Mutating a minibinder against a DUF7674 family protein

The target was a DUF7674 family protein from Actinoplanes.

Target sequence: MSDYVPSPVAVAAMRRLVASVAGTGPILEEHVNDNDEVLPHLLIADLRRWFVDAVVAGNARGVTDFLAAIEVLYASEDPDTRNVMEVSFMEDLLALPDANEQAAIEVLQLRAGPRTREGLIATYTYLHPPGDEARPAS

Starting binder sequence: MDEFDEFAAEIIEEMIEELYRLLENADDDDDDDDDEDDEEFIRRFLKIFIRFLHEFLKERENRPYNRTHARVSVLYELLSALKRRRR

Backbone model:
Amino acid sequence: MSDYVPSPVAVAAMRRLVASVAGTGPILEEHVNDNDEVLPHLLIADLRRWFVDAVVAGNARGVTDFLAAIEVLYASEDPDTRNVMEVSFMEDLLALPDANEQAAIEVLQLRAGPRTREGLIATYTYLHPPGDEARPAS
Amino acid sequence: MDEFDEFAAEIIEEMIEELYRLLENADDDDDDDDDEDDEEFIRRFLKIFIRFLHEFLKERENRPYNRTHARVSVLYELLSALKRRRR
């Protein structure tokens, strides 16, 4: 099995997201310290948590900056970057959200840019296809 | 598609082995000072991994190609994080 190498374009996109959103720098620093590299699908999961926390805390500037940054990522022509957002940001947020995540989803519904909104709708439809709405029992 | 499933199974088996080793160490370790960090890692890891398994199994027959690629990337990143934790 060859060693996994994350997409360099997706890695650069994650670094740009962090550079454009004040307060996320420590998340990137801890991530690289733990993993010795940027792992985009795992890093975006931590950044998603930051976004949810920012919504709940009323961090209006952080929320605005984060929404603008992810719109750029959703508009990317790089499919690896878009896949990170679709699978590890949006899908994870929309699957069985708790109360805080619901608040963040409402912010996305009201304030997200058009490419992010398209992604939200597509991911929701993927998770809840017609006639197949039952959740698995745990 | 069979080749993808076989490939994913090999990675998942390796991850299960790493998880068993991590859990064995947790049973032997009564040091509370480190437990908060390890518990946080395990909870975050399992949340991502369990959701991956759920979606992976749900998609089995009609997986969109771009999601298949993304899920393999998630699997590899999870395995990399596990290996880093064990060093």

Every structure and binding outcome here came from computation, not from experiment.

Variant 1. By the model's reckoning, the R71I and E77F variant was a far weaker binder than the starting design, which remained the incumbent. On binder helix 3, Arg71 had formed a salt bridge with target Glu91, while Glu77 had hydrogen-bonded to target Tyr4 and the backbone of His41 and Leu42. Hydrophobic replacements could supply neither interaction, but the variant could not be placed reliably and the blame could not be divided.

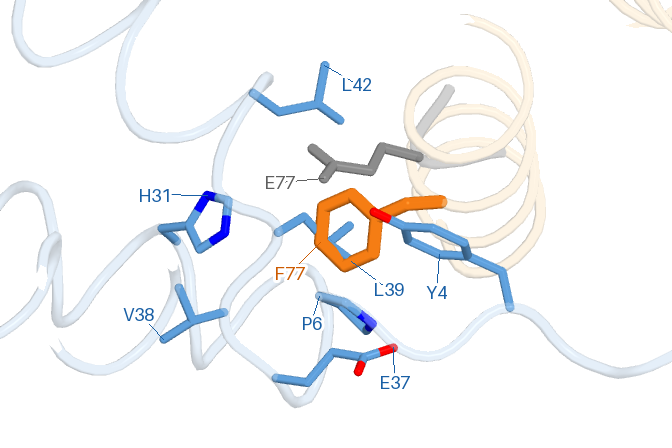
E77F overlaid on the earlier pose, with the old side chain gray, the new one orange, and target residues including Tyr4, Leu39 and Leu42 blue. Only one of the repeated predictions is pictured each time, with dashes for its possible hydrogen bonds; the text follows the consensus of the predictions, so the two can differ.

Variant 2. R71Q was predicted to leave the binder about as potent as the incumbent, and was not kept. Binder Gln71 gave up the salt bridge to target Glu91 and found no lasting partner, while binder Arg60 replaced Glu59 against target Tyr126. The bridge appeared dispensable in this design.

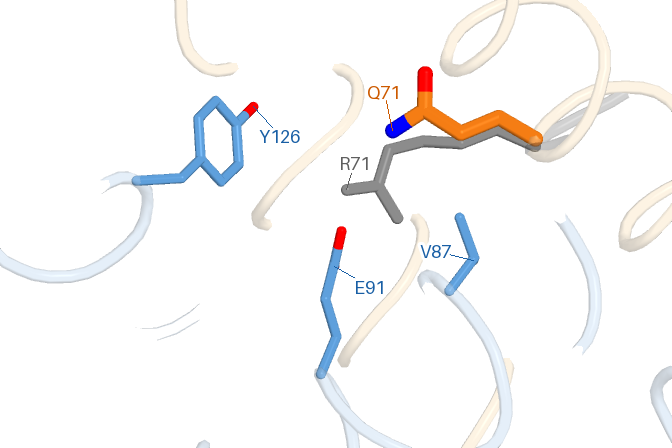
R71Q with target Val87, Glu91 and Tyr126.

Variant 3. N66Q and S80K were examined together, and predicted binding was enhanced. On binder helix 3, Asn66 had hydrogen-bonded to target Glu86, whereas Gln66 bonded to and rested against target Asn83. Binder Ser80 had only grazed target Glu37 and Leu39. The longer, positive lysine paired with that glutamate, lay against target Tyr4 and Leu39, and hydrogen-bonded to the Tyr4 backbone. Either mutation could have supplied the gain, and both were carried forward.

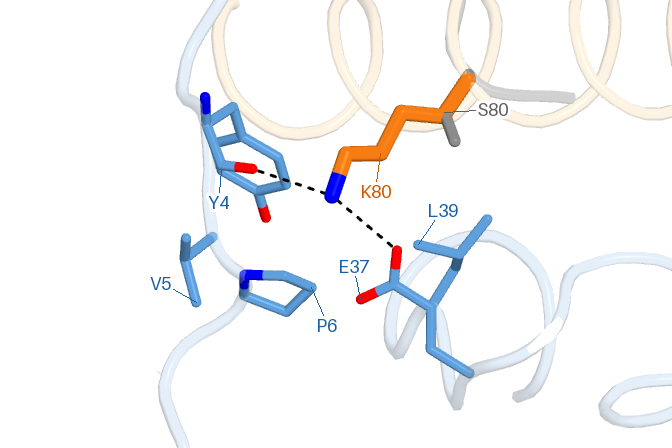
S80K with target Tyr4, Val5, Pro6, Glu37 and Leu39.

Variant 4. The model rated the E77K variant a far weaker binder than the incumbent. Binder Glu77 had nestled among target Tyr4, Leu39, Pro40, His41 and Leu42, and with lysine no dependable complex emerged. A carboxylate can accept hydrogen bonds from backbone NH groups, which lysine's ammonium group cannot do, a likely reason for the loss.

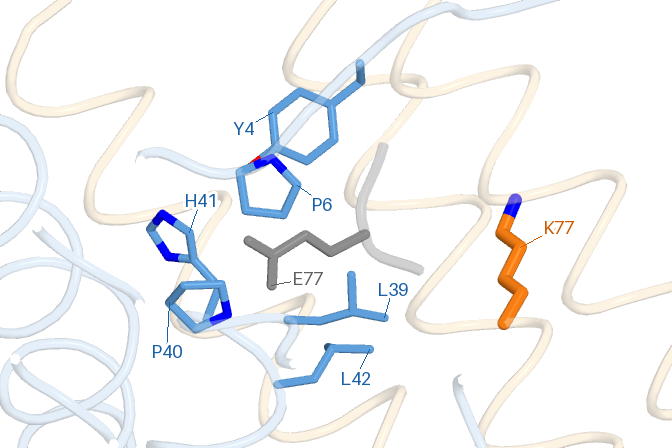
E77K overlaid on the earlier pose, with target Tyr4, Pro40, His41 and Leu42.

Variant 5. R71N was expected to make the binder less potent than the incumbent. Binder Arg71 by now reached both target Glu91 and Tyr126, whereas Asn71 merely brushed target Val87, and binder Ala70 lost its contact with that valine. Since glutamine had been tolerated earlier, the cost may have reflected asparagine's shorter reach or arginine's added role in this incumbent.

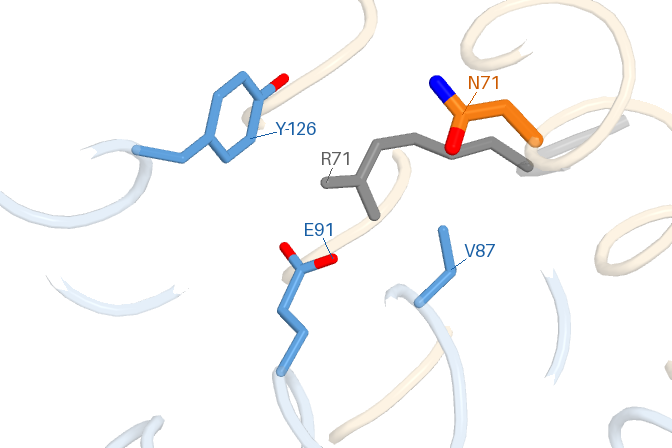
R71N with target Val87, Glu91 and Tyr126.

Variant 6. A70M and R71E were tested together, and modelled binding was diminished. Binder Ala70 had touched target Asn83 and Val87, but the bulkier methionine kept only Asn83. Binder Glu71 lost arginine's links to target Glu91 and Tyr126. Repulsion between the glutamates was plausible, although neither mutation was tried alone.

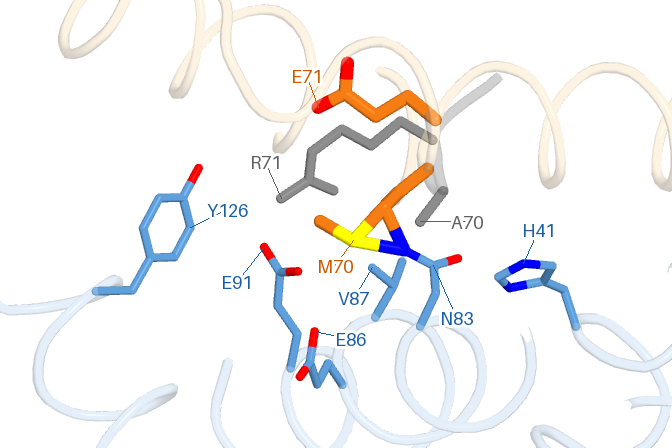
A70M and R71E with target Asn83, Val87, Glu91 and Tyr126.

Variant 7. By the model's estimate, the E6K variant was a stronger binder than the incumbent, and replaced it. Position 6, on binder helix 1, made no persistent target contact as either glutamate or lysine, so the contacts did not explain the gain. The charge reversal may have improved long-range electrostatics between an acid-rich binder and an acidic target.

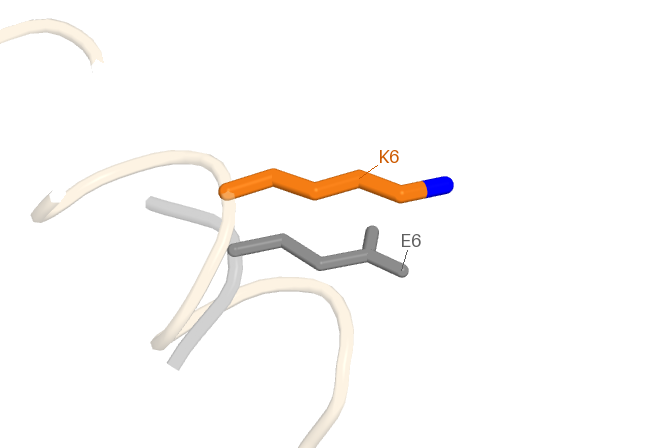
E6K, with no target residue near enough to draw.

Variant 8. R67V with R84K was predicted to render the binder far less potent than the incumbent. On binder helix 3, Val67 lost arginine's salt bridge to target Glu91 and its contact with Tyr126. Binder Lys84 stayed against target Asn35 but lost the hydrogen bond to its backbone, and switched its salt bridge from target Glu37 to Asp36. The losses at position 67 looked more serious, but this variant alone could not establish that.

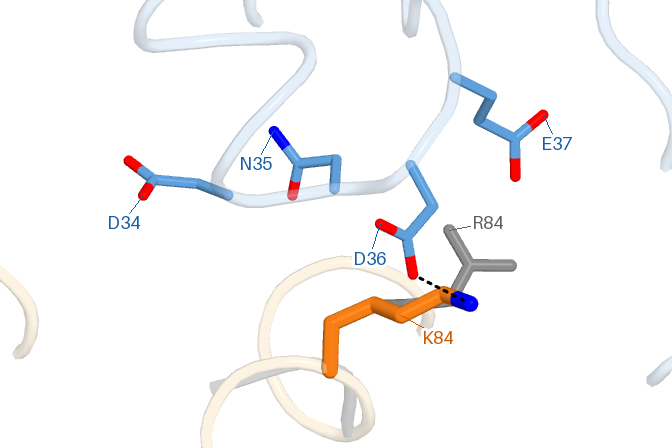
R84K with target Asp34, Asn35, Asp36 and Glu37.

Variant 9. E55D was examined, and computed binding was enhanced. On binder helix 2, Glu55 had held its negative charge near target Glu91. The shorter aspartate instead hydrogen-bonded to and lay against target Tyr126. Other contacts shifted too: binder Lys47 gained a salt bridge to target Asp92, while binder Glu40 lost its bridge to target Arg49. Reduced repulsion and the new tyrosine contact probably helped, and the mutation was carried forward.

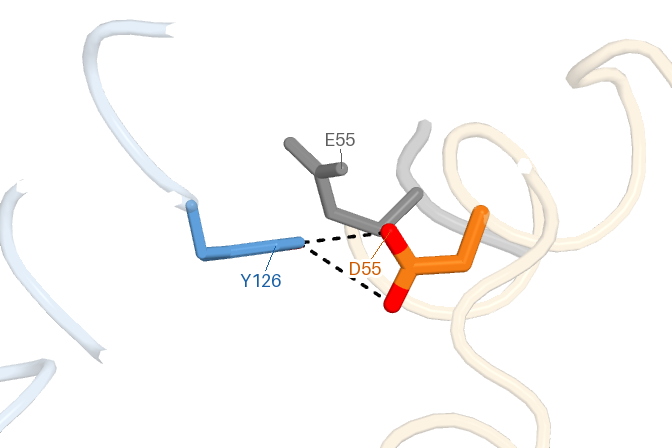
E55D with target Tyr126, the old binder overlaid on the new pose.

Variant 10. The model judged the R84K variant about as good a binder as the incumbent, which stayed. Binder Lys84 again traded target Glu37 and the Asn35 backbone bond for Asp36, while binder Arg87 lost its own bridge to that aspartate. Either positive side chain seemed to suit this acidic target loop. That pointed to R67V as the main cost in variant 8, although the incumbent had since changed.

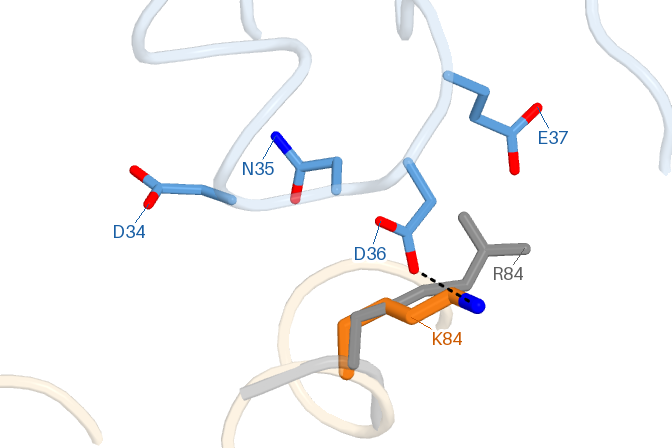
R84K beside target Asp34, Asn35, Asp36 and Glu37.

Variant 11. F52Y was expected to leave the binder far less potent than the incumbent. Neither ring at this helix 2 position steadily engaged the target, yet binder Asp55 no longer lay against target Tyr126, nor binder Gln66 against target Asn83. The added hydroxyl may have disturbed the binder's own helix packing, though direct contacts offered no explanation.

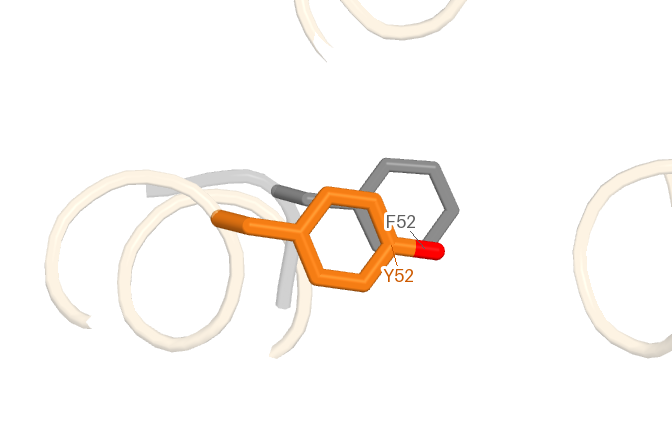
F52Y, with no target residue near enough to draw.

Variant 12. R67Y was tested, and predicted binding was diminished. Binder Arg67 had touched target Val87 and Tyr126, paired with Glu91 and hydrogen-bonded to Thr123. Tyrosine lay against target Glu86, Val87 and Tyr126 without those polar links, and neighbouring binder Gln66 let go of target Asn83. Bulk alone apparently could not replace arginine's charged tip.

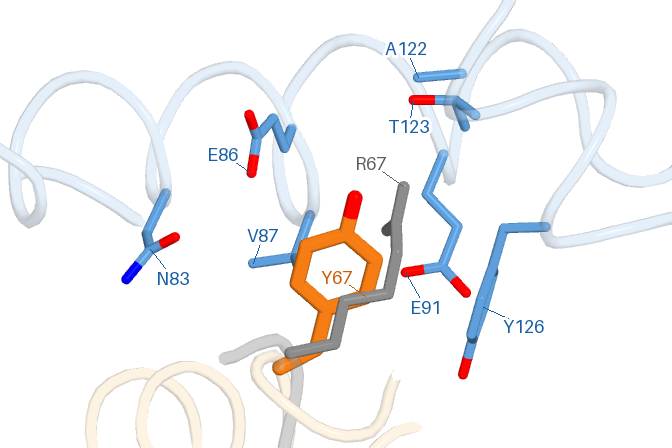
R67Y with target Glu86, Val87, Glu91, Thr123 and Tyr126.

Variant 13. By the model's reckoning, the R71H variant bound far more weakly than the incumbent. Binder His71 touched target Val87 and hydrogen-bonded to Glu91, but lacked arginine's salt bridge and its bond to target Tyr126. Binder Gln66 and Arg67 also lost some packing. The rigid ring may have unsettled its neighbours, since loss of charge alone had cost less with glutamine or asparagine in earlier designs.

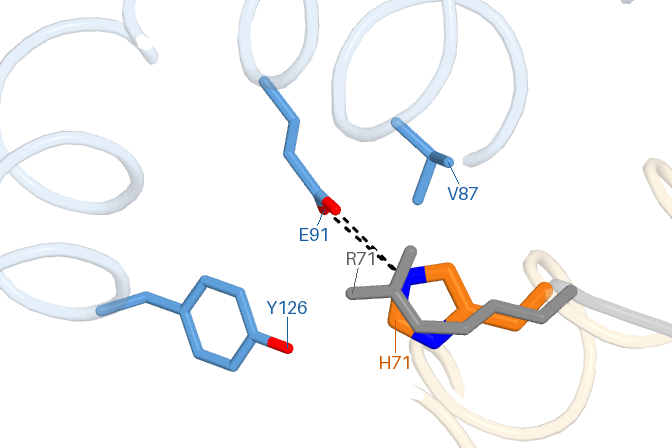
R71H with target Val87, Glu91 and Tyr126.

Variant 14. E77Q was predicted to make the binder far less potent than the incumbent. Binder Gln77 kept the hydrogen bonds to target Tyr4 and the His41 backbone, but lost hold of target Pro40 and Leu42, including the Leu42 backbone bond. Glutamine nearly matches glutamate in shape, but is neutral and replaces an accepting oxygen with a donor. The site therefore seemed to need the carboxylate itself.

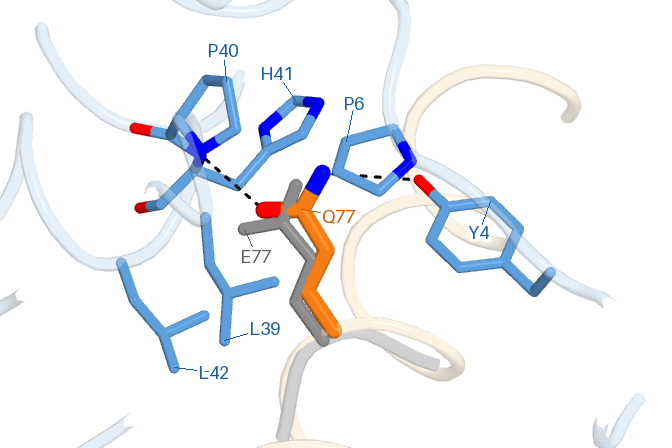
E77Q with target Tyr4, Leu39, Pro40, His41 and Leu42.

Variant 15. E77L was examined, and computed binding was greatly diminished. The model found no trustworthy placement for this binder. Although binder Glu77 had lain among hydrophobic target residues such as Leu39 and Leu42, a nonpolar side chain apparently could not make up for its hydrogen bonds.

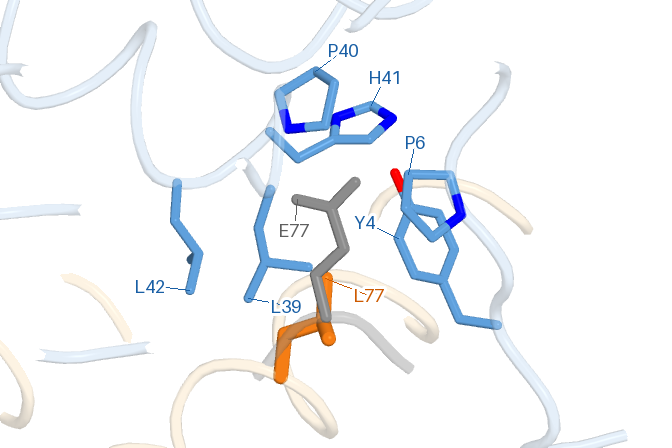
E77L overlaid on the earlier pose, with target Tyr4, Leu39, His41 and Leu42.

Variant 16. The model rated the D55W variant a weaker binder than the incumbent. Binder Trp55 leaned on target Leu127 instead of Tyr126, which now hydrogen-bonded to binder Glu59. Salt bridges from binder Lys47 to target Asp92 and from binder Arg51 to target Glu91 disappeared, suggesting that the large ring had shifted helix 2.

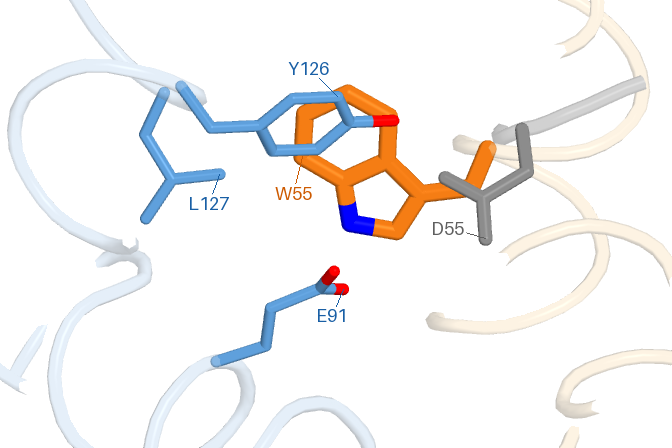
D55W with target Glu91, Tyr126 and Leu127, the old binder overlaid on the new pose.

Variant 17. I48N with H69N was expected to render the binder less potent than the incumbent. Neither position, on binder helices 2 and 3 respectively, held a lasting target contact before or after. Binder Gln66 and Arg67 lost some packing, and Arg71 lost its hydrogen bond to target Tyr126. Asparagine is a poor helix former and may have loosened the fold, but the two effects were not separated.

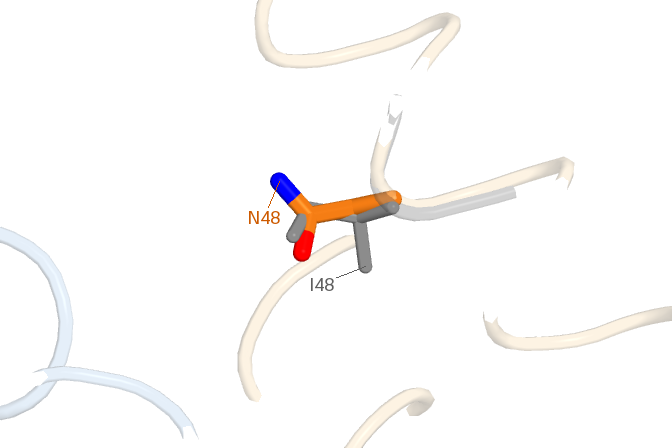
I48N, with no target residue near enough to draw.

Variant 18. D29A and R84K were tested together, and modelled binding was diminished. Binder Lys84 again paired with target Asp36 in place of Glu37, and binder Lys47 lost its bridge to target Asp92. Because R84K alone had been neutral in this incumbent, the cost probably came from adding D29A. That binder loop position had no stable target partner in either form, so the mechanism remained unclear.

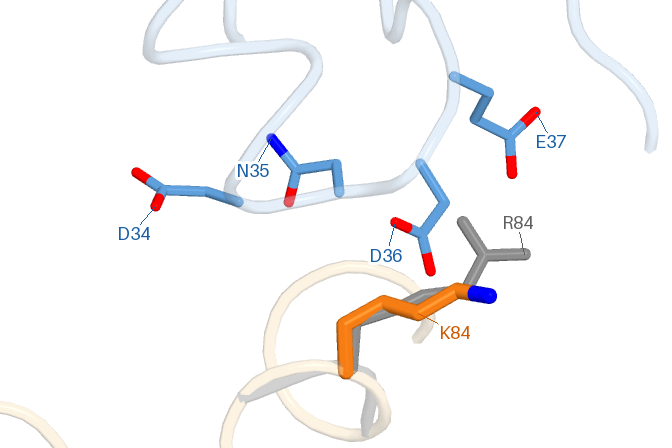
R84K next to target Asp34, Asn35, Asp36 and Glu37.

The best design overall was variant 9, which carried E6K, E55D, N66Q and S80K. It was predicted to bind far better than the starting design, and its interface was modelled with confidence.

Final binder sequence: MDEFDKFAAEIIEEMIEELYRLLENADDDDDDDDDEDDEEFIRRFLKIFIRFLHDFLKERENRPYQRTHARVSVLYELLKALKRRRR

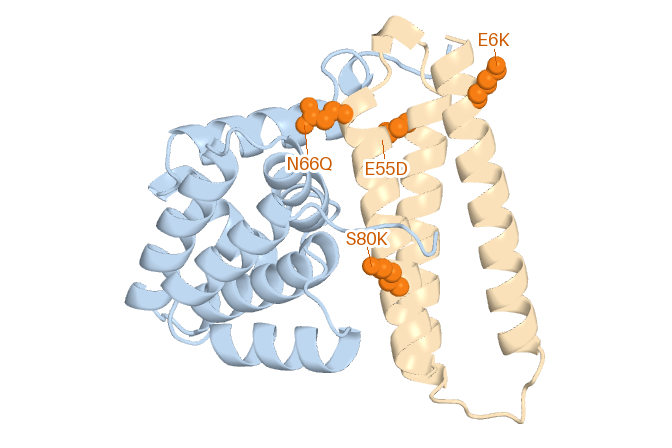
The whole final complex, with the target pale blue, the binder pale orange and the side chains that differ from the start as orange spheres.

The predictions favored a binder anchored through helix 3, with Glu77 accepting hydrogen bonds from target Tyr4 and the backbone of His41 and Leu42. Every replacement tried there, even glutamine, fared far worse. Around that anchor, binder Ser73, Val74, Tyr76 and Leu78 supplied close packing, though none was varied.

Elsewhere, the predictions favored long, positive side chains facing the target's acids. Binder Arg67 and Arg71 engaged target Glu91 and Tyr126, with glutamine tolerated at 71 in the starting design, and either arginine or lysine at binder position 84 suited the target loop from Asn35 to Glu37. Binder Lys80, beside target Glu37, and binder Gln66, beside target Asn83, were favored as a pair. On binder helix 2, Lys47 and Arg51 met target Asp92, while position 55 did best as a short aspartate against target Tyr126.

The changes to avoid, on these predictions, were removing the binder's carboxylate at 77, putting valine or tyrosine at 67, using asparagine or histidine at 71, and adding bulk at 55. Binder positions without steady target contacts also mattered: the model favored lysine at 6, phenylalanine over tyrosine at 52, and leaving Asp29 and the Ile48 and His69 pair unchanged.